Nanobody mutations against a CYTH domain protein from Actinosynnema

The target is a CYTH domain-containing protein from Actinosynnema sp. ALI-1.44, and the sequence here may be just one domain of it. The site spans several beta strands and nearby loops, with a mix of hydrophobic, polar and charged side chains.

Target: MGAPVRDKRPTRTVGVEYEYKWCVDTIDAAKDPHGFLSATVFDRHLGDVSDVVTVVQSTMYLDDERLALADAGHSLGCVVNTGALSSIAWIRLKQTILWTGRRDCLEIAERVPPEDIGRLVDAREVLPIDYARRTGMVSGRLAPVGVATQTRYKRTAVFTDSPAGMAYSVDVVEFRSPDDPATPLSRYSCLEIETNGSEHHALRQLDRLADDITDWLGTSQETATKGQLATWVTHPDHRS

Starting nanobody (VHH): EVQLVESGGGLVQAGGSLRLSCVASGITIGKYQLAWYRQPPGNERDWVATIFKGKTNYADSVKGRFTVSRDNAKNTLYLQMNSLEPEDTATYYCWDNHFDIWGQGTLVTVSS

The two are predicted to dock like this:
Amino acid sequence: MGAPVRDKRPTRTVGVEYEYKWCVDTIDAAKDPHGFLSATVFDRHLGDVSDVVTVVQSTMYLDDERLALADAGHSLGCVVNTGALSSIAWIRLKQTILWTGRRDCLEIAERVPPEDIGRLVDAREVLPIDYARRTGMVSGRLAPVGVATQTRYKRTAVFTDSPAGMAYSVDVVEFRSPDDPATPLSRYSCLEIETNGSEHHALRQLDRLADDITDWLGTSQETATKGQLATWVTHPDHRS
Amino acid sequence: EVQLVESGGGLVQAGGSLRLSCVASGITIGKYQLAWYRQPPGNERDWVATIFKGKTNYADSVKGRFTVSRDNAKNTLYLQMNSLEPEDTATYYCWDNHFDIWGQGTLVTVSS
């Protein structure tokens, strides 16, 4: 039985993602992510809340010899998934546009066959790689610089006062060297909230939720990307 | 294989109608928050409509003109677009928020 023939063009997306992130290493979030994501702070802002869905994925971050992407707070990575989602792999660029609390980042992604990742790590036909090179974000050869494996405990919702959807998650992350990806070098956990909608109502609601989360946790937002954290594990001299 | 595939785009005159389809495989669309986004030429990607648990939401710019629906038996999400205007010209994308899966997009061009 044949599946419908899909378009020969690779699946590509270009858009801005709006997010906030908090480090929650010192909080019990990773020990009880379902309980954490059920906190009353979320109830005040969100409706149509989904069940928690667990996503397990690994990202191999790419950079040039100067670590230009990490130094600028950008990232380029090969994202693979496990289990039922193992057919989904992406090469993804995140370019930070603005980060004053909320991170506004341009996300450029191309879906690739998972088996092709090794061949495609510096391939100009891949849109995120071509974009990074054409815009001067990287120079010279791209190579793996860090690996993040993570379990994401994710919910989706709709803001009570806005029509747009959003997602929030507790992410439990292990950073690894590309040279020995089987051995975790450090652990990190974070809470993320995000939306892809640019409607001003949705962004105001995201900002209001972020203020309440900051007050609830008693901490400020994270100032490092996962790409930076993954890179700095084996390149600590680049950490500011 | 897990994927979303959009179809039904094309050229239409202002005031006309189109119906877009997004066929999902490898996931059951009834369980997840799904959305339509659009990217006008040279502009940022904009949210259009969301469906989850039978509830629908729309951007102000499309309210009353666009209707999102789904057919769980066909594992398909639809966007019915009526009273089309030139400012509706964009590539339209189907998206699953739980798994962060996008389709390849289908182009809609509305001529004046």
């Amino acid at each position: 039985m044949g599946a419908p023939v899909r378009d020969k063009r690779p699946t590509r997306t270009v858009g801005v993602e709006y997010e906030y992130k908090w480090c929650v290493d010192t909080i019990d979030a990773a020990k009880d992510p379902h309980g954490f994501l059920s906190a009353t702070v979320f109830d005040r802002h969100l409706g149509d809340v989904s069940d928690v869905v667990t996503v397990v994925q690994s990202t191999m971050y790419l950079d040039d010899e100067r670590l230009a992407l990490a130094d600028a707070g950008h990232s380029l990575g090969c994202v693979v998934n496990t289990g039922a989602l193992s057919s989904i792999a992406w090469i993804r660029l995140k370019q930070t546009i603005l980060w004053t609390g909320r991170r506004d980042c341009l996300e450029i992604a191309e879906r690739v066959p998972p088996e092709d990742i090794g061949r495609l790590v510096d391939a100009r036909e891949v849109l995120p790689i071509d974009y990074a090179r054409r815009t001067g974000m990287v120079s010279g050869r791209l190579a793996p610089v860090g690996v993040a494996t993570q379990t994401r405990y994710k919910r989706t919702a709709v803001f009570t006062d806005s029509p747009a959807g959003m997602a929030y998650s507790v992410d439990v992350v292990e950073f690894r060297s590309p040279d020995d990806p089987a051995t975790p070098l450090s652990r990190y956990s974070c809470l993320e909230i995000e939306t892809n909608g640019s409607e001003h109502h949705a962004l105001r609601q995201l900002d209001r939720l972020a203020d309440d989360i900051t007050d609830w946790l008693g901490t400020s937002q994270e100032t490092a990307t996962k790409g930076q954290l993954a890179t700095w594990v084996t390149h600590p001299d680049h950490r500011s | 294989e897990v994927q979303l595939v959009e179809s039904g785009g094309g050229l239409v005159q202002a005031g006309g109608s189109l119906r877009l389809s997004c066929v999902a495989s490898g996931i059951t669309i009834g369980k997840y928050q799904l959305a339509w986004y659009r990217q006008p030429p040279g502009n940022e990607r904009d949210w259009v409509a969301t469906i989850f648990k039978g509830k629908t939401n729309y951007a102000d710019s499309v309210k009353g003109r666009f209707t999102v629906s789904r057919d769980n038996a066909k594992n398909t999400l639809y966007l019915q677009m009526n009273s089309l205007e030139p400012e509706d010209t964009a590539t339209y994308y189907c998206w699953d928020n739980h798994f962060d899966i996008w389709g390849q997009g289908t182009l809609v061009t509305v001529s004046s």

Numbering runs sequentially along each chain, with no antibody scheme. All structures and binding effects are model predictions, so experiments might show something different.

At the start, the binder's CDR3 lies against target V53, K154 and T156 and reaches L85, I88 and R92. CDR2 meets target D48, S50 and P163, while CDR1 and the framework add further contacts. Each variant is compared with the working design, meaning the best so far, which begins as this sequence.

1. T50A, F52L, A59Y and H98K together are predicted to bind much worse. In CDR3, H98 normally hydrogen-bonds to target S50 and T156, and in CDR2, F52 rests on target D48 and S50. Lysine may fit poorly at 98, where it brings a positive charge near target K154. However, the variant has no reliable pose, and any of the four mutations could be responsible.

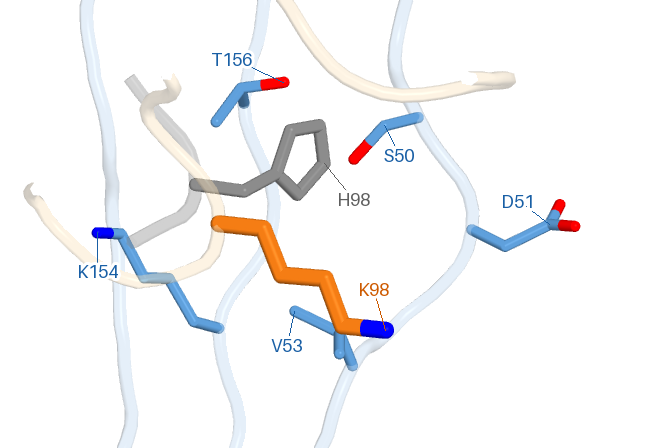
Binder mutation H98K near target S50, V53, K154 and T156, with the old side chain gray, the new one orange and target residues blue. Here and below, any dashes link polar atoms that lie close in one sampled model; the text counts only contacts that most of the models share.

2. With F99G alone, predicted binding is greatly reduced. The CDR3 phenylalanine covers a hydrophobic patch of target V53, V55 and L85, and without it the model cannot place the nanobody with confidence. Glycine probably costs twice here, leaving the patch uncovered and making the loop more flexible.

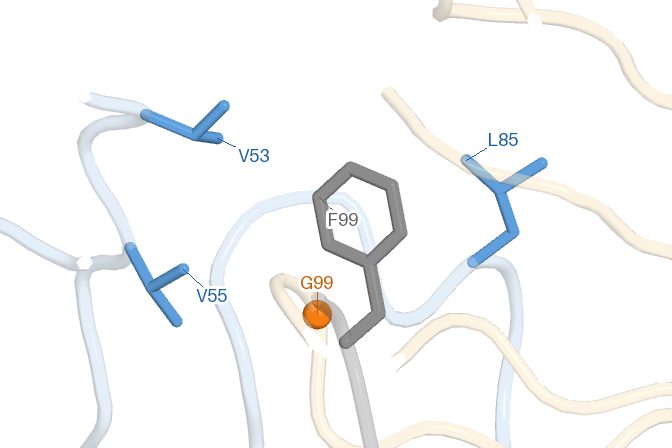
Binder mutation F99G beside target V53, V55 and L85.

3. A59L, at the end of CDR2, is disfavored by the calculation. Alanine and leucine both only graze target E199. Elsewhere, binder E44 gains contact with target V16 and binder F99 loses target V55, but these shifts offer no clear explanation.

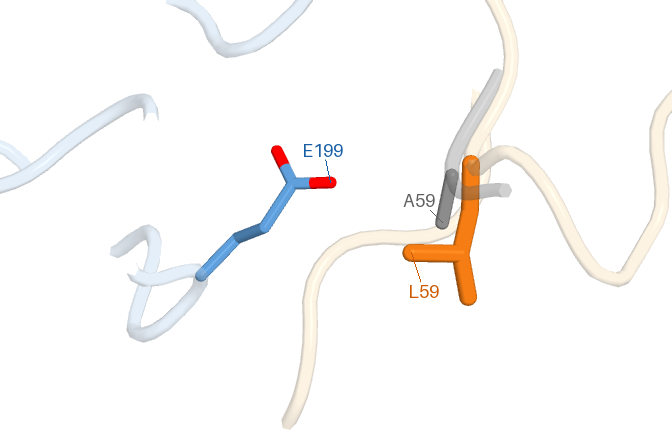
Binder mutation A59L with target E199.

4. The modelled interface deteriorates with Q33L in CDR1. Glutamine sits against target T156 and hydrogen-bonds to the backbone of target A157, whereas leucine contacts only target G165. Binder H98 also loses its hydrogen bonds to target S50 and T156. The branched side chain seems to fit poorly beside T156, unsettling its neighbor as well.

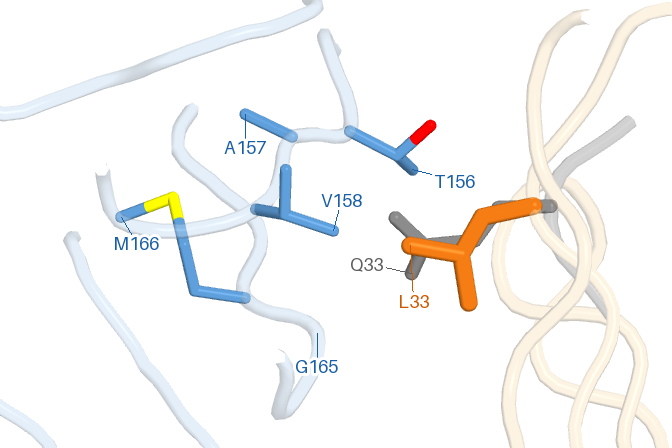
Binder mutation Q33L near target T156, A157 and G165.

5. Combining Y32Q, K55D, N57Q and F99M is predicted to bind far worse, and no dependable pose emerges. K55D replaces a salt bridge to target D48 with a likely repulsion, while F99M takes the aromatic ring off the hydrophobic patch. Both are plausible causes, but neither can be separated from the other mutations.

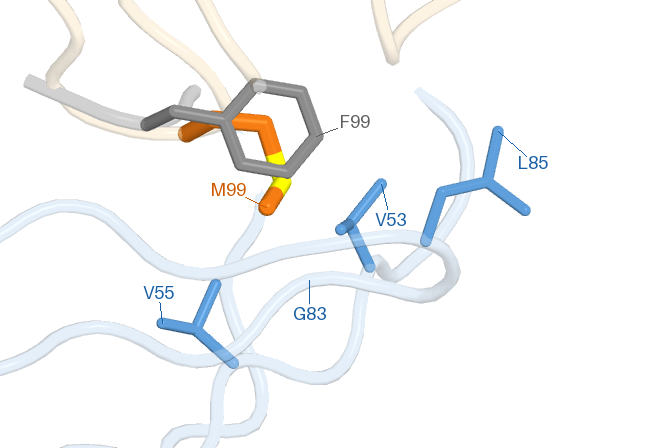
Binder mutation F99M beside target V53, V55 and L85.

6. Predicted binding is reduced by N57H, Y58E, N97H and F99Y. Binder H57 stays on target P163, and position 58 remains peripheral. H97 keeps the backbone hydrogen bond to target K154 but trades the one to the target M166 backbone for packing on M166 and A167. Y99 holds target V53 and L85 but not V55. These small losses may add up, though no single culprit is established.

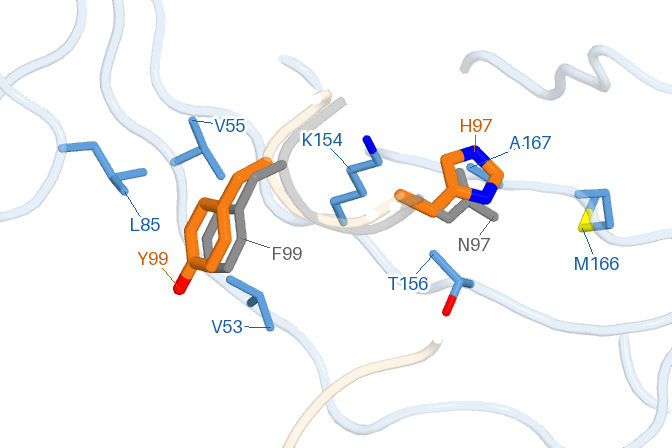
Binder mutations N97H and F99Y with target V53, L85, K154, T156 and M166.

7. A59P is predicted to bind better and enters the working design. The contacts do not show why, since proline makes the same glancing approach to target E199 as alanine. Proline restricts the backbone, so it may steady this end of CDR2 in a way that leucine cannot.

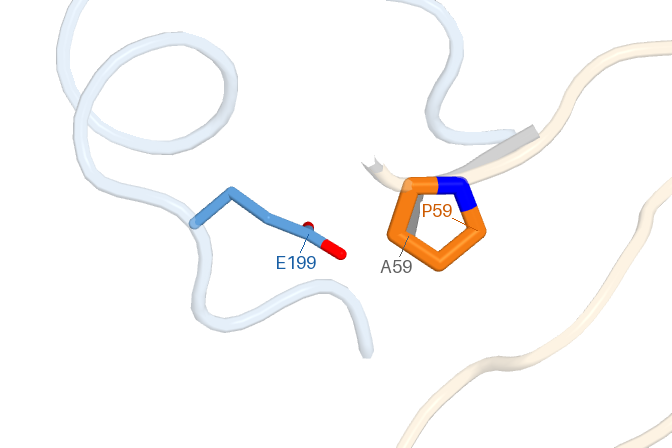
Binder mutation A59P with target E199.

8. The set Y58N, N97D, D100T and I101Q is strongly disfavored by the calculation, which finds no convincing pose. D100T removes the charge that pairs with target R92, and I101Q puts a polar amide where isoleucine meets target I88. N97D adds a charge where asparagine bonds to the target M166 backbone. With three CDR3 contacts altered at once, their individual importance stays unknown.

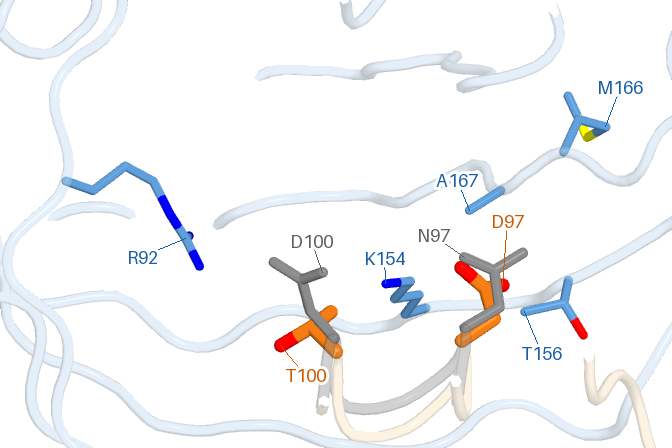
Binder mutations N97D and D100T, laid onto the earlier design's pose, near target R92, K154, T156 and M166.

9. With K55Y, N57E, P59R and N97L, the modelled interface deteriorates sharply and the placement becomes uncertain. The binder gives up the lysine that pairs with target D48 and gains a glutamate nearby, which could be unwelcome at an acidic loop. It also loses the new proline and the polar side chain at 97, so there are several possible causes.

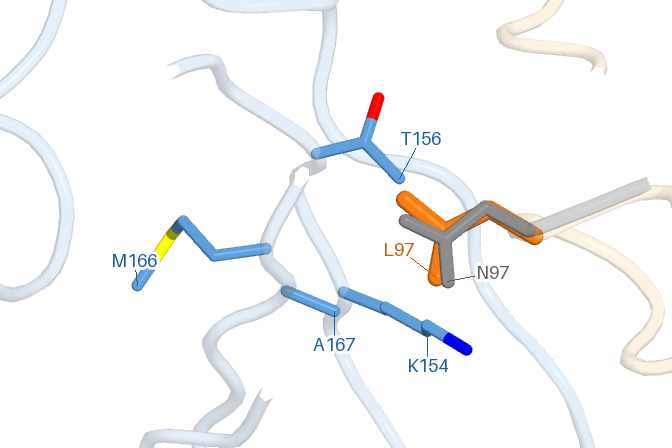
Binder mutation N97L, laid onto the earlier design's pose, near target K154, T156, M166 and A167.

10. Y32F, F52Y, N57R and F99Y leave predicted binding heavily reduced. The original residues contact target V53, the D48 and S50 loop, P163 and the hydrophobic patch, respectively. Three of these mutations only add or remove a hydroxyl, yet no trustworthy pose remains. F99Y still allows a pose in variant 6, so it is unlikely to be the whole explanation.

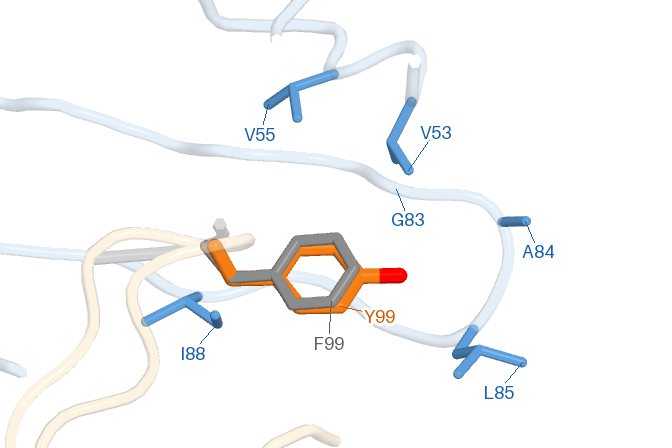
Binder mutation F99Y beside target V53, V55, L85 and I88.

11. The modelled interface improves with N57Y, which joins P59 in the working design. Asparagine reaches only target P163, but the tyrosine ring covers both V158 and P163, and the residue also hydrogen-bonds to target D48. A broad ring with a polar tip appears to suit this hydrophobic surface with an acidic edge. Binder K53 now engages target D48 and the V49 backbone too. Binder F99 loses target V55, which suggests that contact is dispensable.

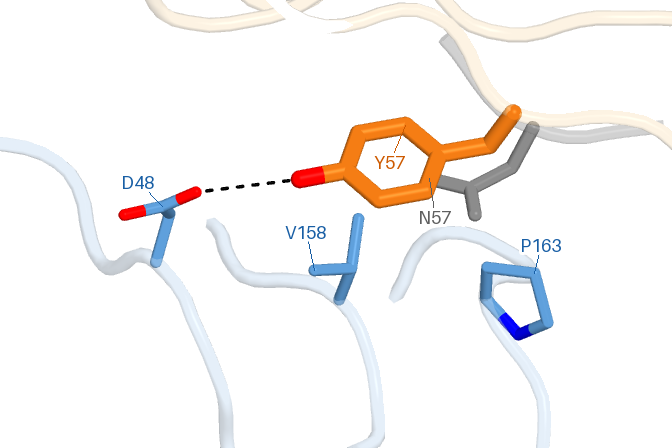
Binder mutation N57Y with target D48, V158 and P163.

12. A variant carrying I27R, Y57F, F99Y and I101L is predicted to bind worse. Binder F57 keeps the packing on target V158 and P163 but cannot hydrogen-bond to D48. Y99 contacts target V53 and L85, L101 stays on target I88, and R27 hardly reaches the target. The missing hydroxyl at 57 is a reasonable suspect, although it is not tested alone.

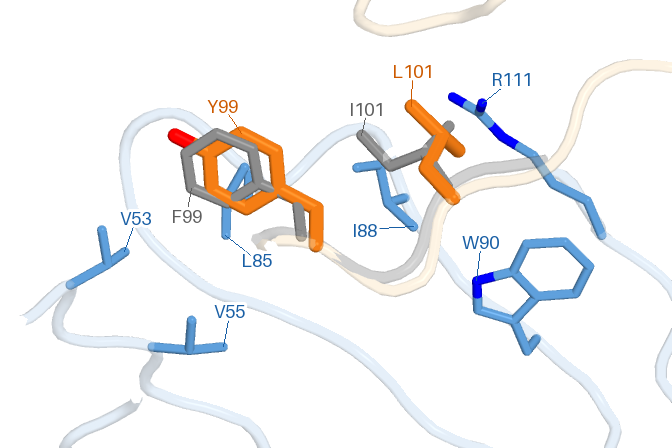
Binder mutations F99Y and I101L near target V53, L85 and I88.

13. On its own, N97R is disfavored by the calculation. Arginine keeps the backbone hydrogen bond to target K154 and loses the one to the M166 backbone. It adds packing on target G165 and M166, plus hydrogen bonds to target N196 and the G165 backbone, while binder W47 loses target E199. The richer contacts do not explain the result, though confining a long, charged side chain may carry a cost.

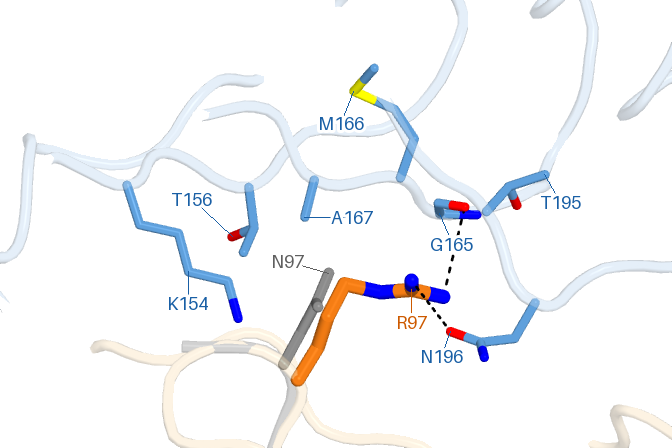
Binder mutation N97R with target K154, T156, G165, M166 and N196.

14. Predicted binding is improved by Y32N, F52L, N97R and H98N, and all four are carried forward. Binder N98 hydrogen-bonds to target S50 and T156, which H98 no longer does in the preceding working design. L52 keeps the contacts with target D48, V49 and S50 and adds A157. R97 again reaches target N196, N32 only brushes target V53, and binder Q33 gains a hydrogen bond to target T156. Since N97R alone is unfavorable, the gain depends on one or more of its companions. Their smaller side chains may let the loops settle more closely.

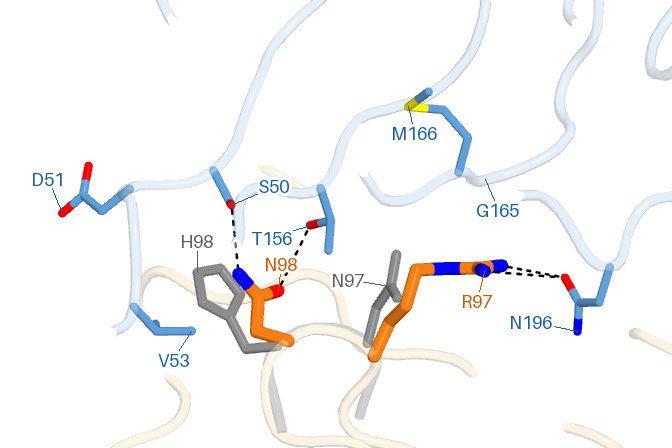
Binder mutations H98N and N97R with target S50, V53, T156, G165 and N196.

15. Q33M leaves predicted binding essentially unchanged, so glutamine stays. Methionine gives up the hydrogen bonds to target T156 and the A157 backbone but packs against T156, A157 and G165. Unlike leucine in variant 4, it is unbranched and stays in touch with T156. Reach and shape may therefore matter more than polarity here, although the two mutations are made in different backgrounds.

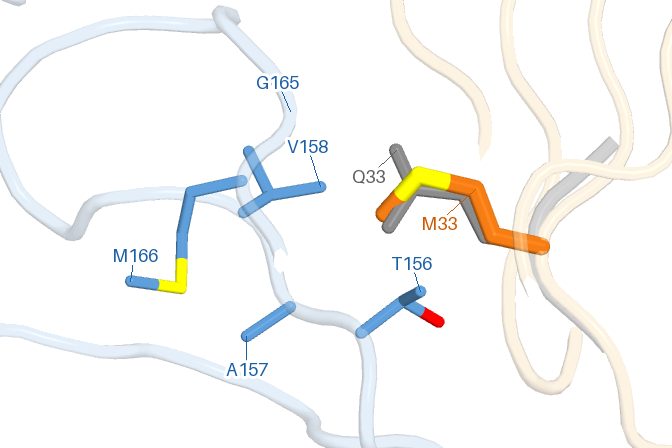
Binder mutation Q33M near target T156, A157 and G165.

16. K53F, in CDR2, is predicted to bind worse. Lysine lies along target D48 and S50 and forms a salt bridge with target D51, while phenylalanine scarcely contacts that loop. Binder N98 also loses its backbone hydrogen bond to target K154. A flexible positive side chain seems better matched to this acidic stretch than a neutral ring.

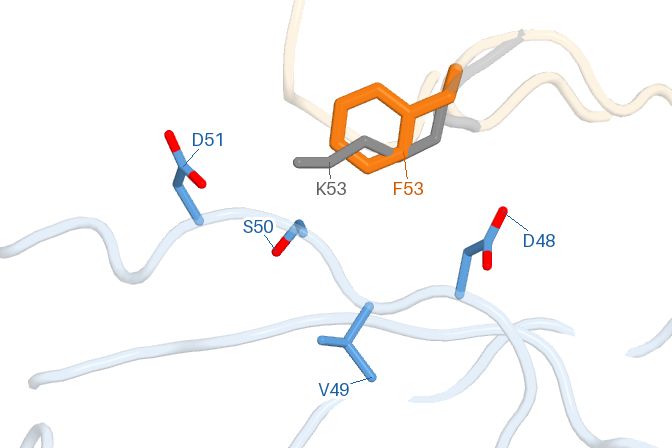
Binder mutation K53F beside target D48, V49, S50 and D51.

The best design overall is variant 14, which differs from the start by Y32N, F52L, N57Y, A59P, N97R and H98N. It is predicted to bind far better than the starting nanobody, and its interface is modelled with confidence.

Final nanobody: EVQLVESGGGLVQAGGSLRLSCVASGITIGKNQLAWYRQPPGNERDWVATILKGKTYYPDSVKGRFTVSRDNAKNTLYLQMNSLEPEDTATYYCWDRNFDIWGQGTLVTVSS

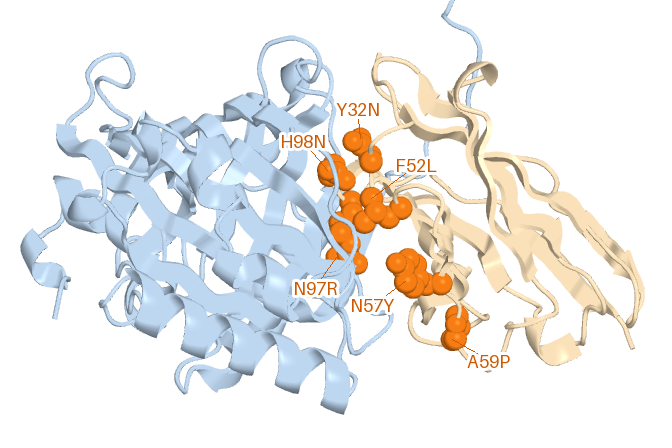
The final complex, with the target pale blue, the binder pale orange and side chains that differ from the start as orange spheres.

For this target, the predictions favor a CDR3 that combines hydrophobic cover with hydrogen bonding. Binder F99 covers target V53 and L85, and replacing it with glycine is the most damaging single mutation. Next to it, a compact polar residue such as N98 bonds to target S50 and T156, while positions 97 and 98 make backbone hydrogen bonds to target K154. R97 is favored only in combination, so it should not be copied by itself. Binder D100 pairs with target R92, and binder V2 and I101 rest on target I88, though none of these is tested individually.

In CDR2, the predictions favor lysine at 53 for target D51, tyrosine at 57 over target V158 and P163, and proline at 59. The hydrogen bond from Y57 to target D48 is absent from the final model, so the ring packing looks like the more dependable feature. In CDR1, position 33 suits a long, unbranched side chain, glutamine or methionine, that stays against target T156.

The mutations to avoid on their own evidence are glycine at 99, leucine at 33 or 59, and phenylalanine at 53. Acidic residues at 55 or 57, near target D48, also deserve caution, although they appear only in variants with several mutations.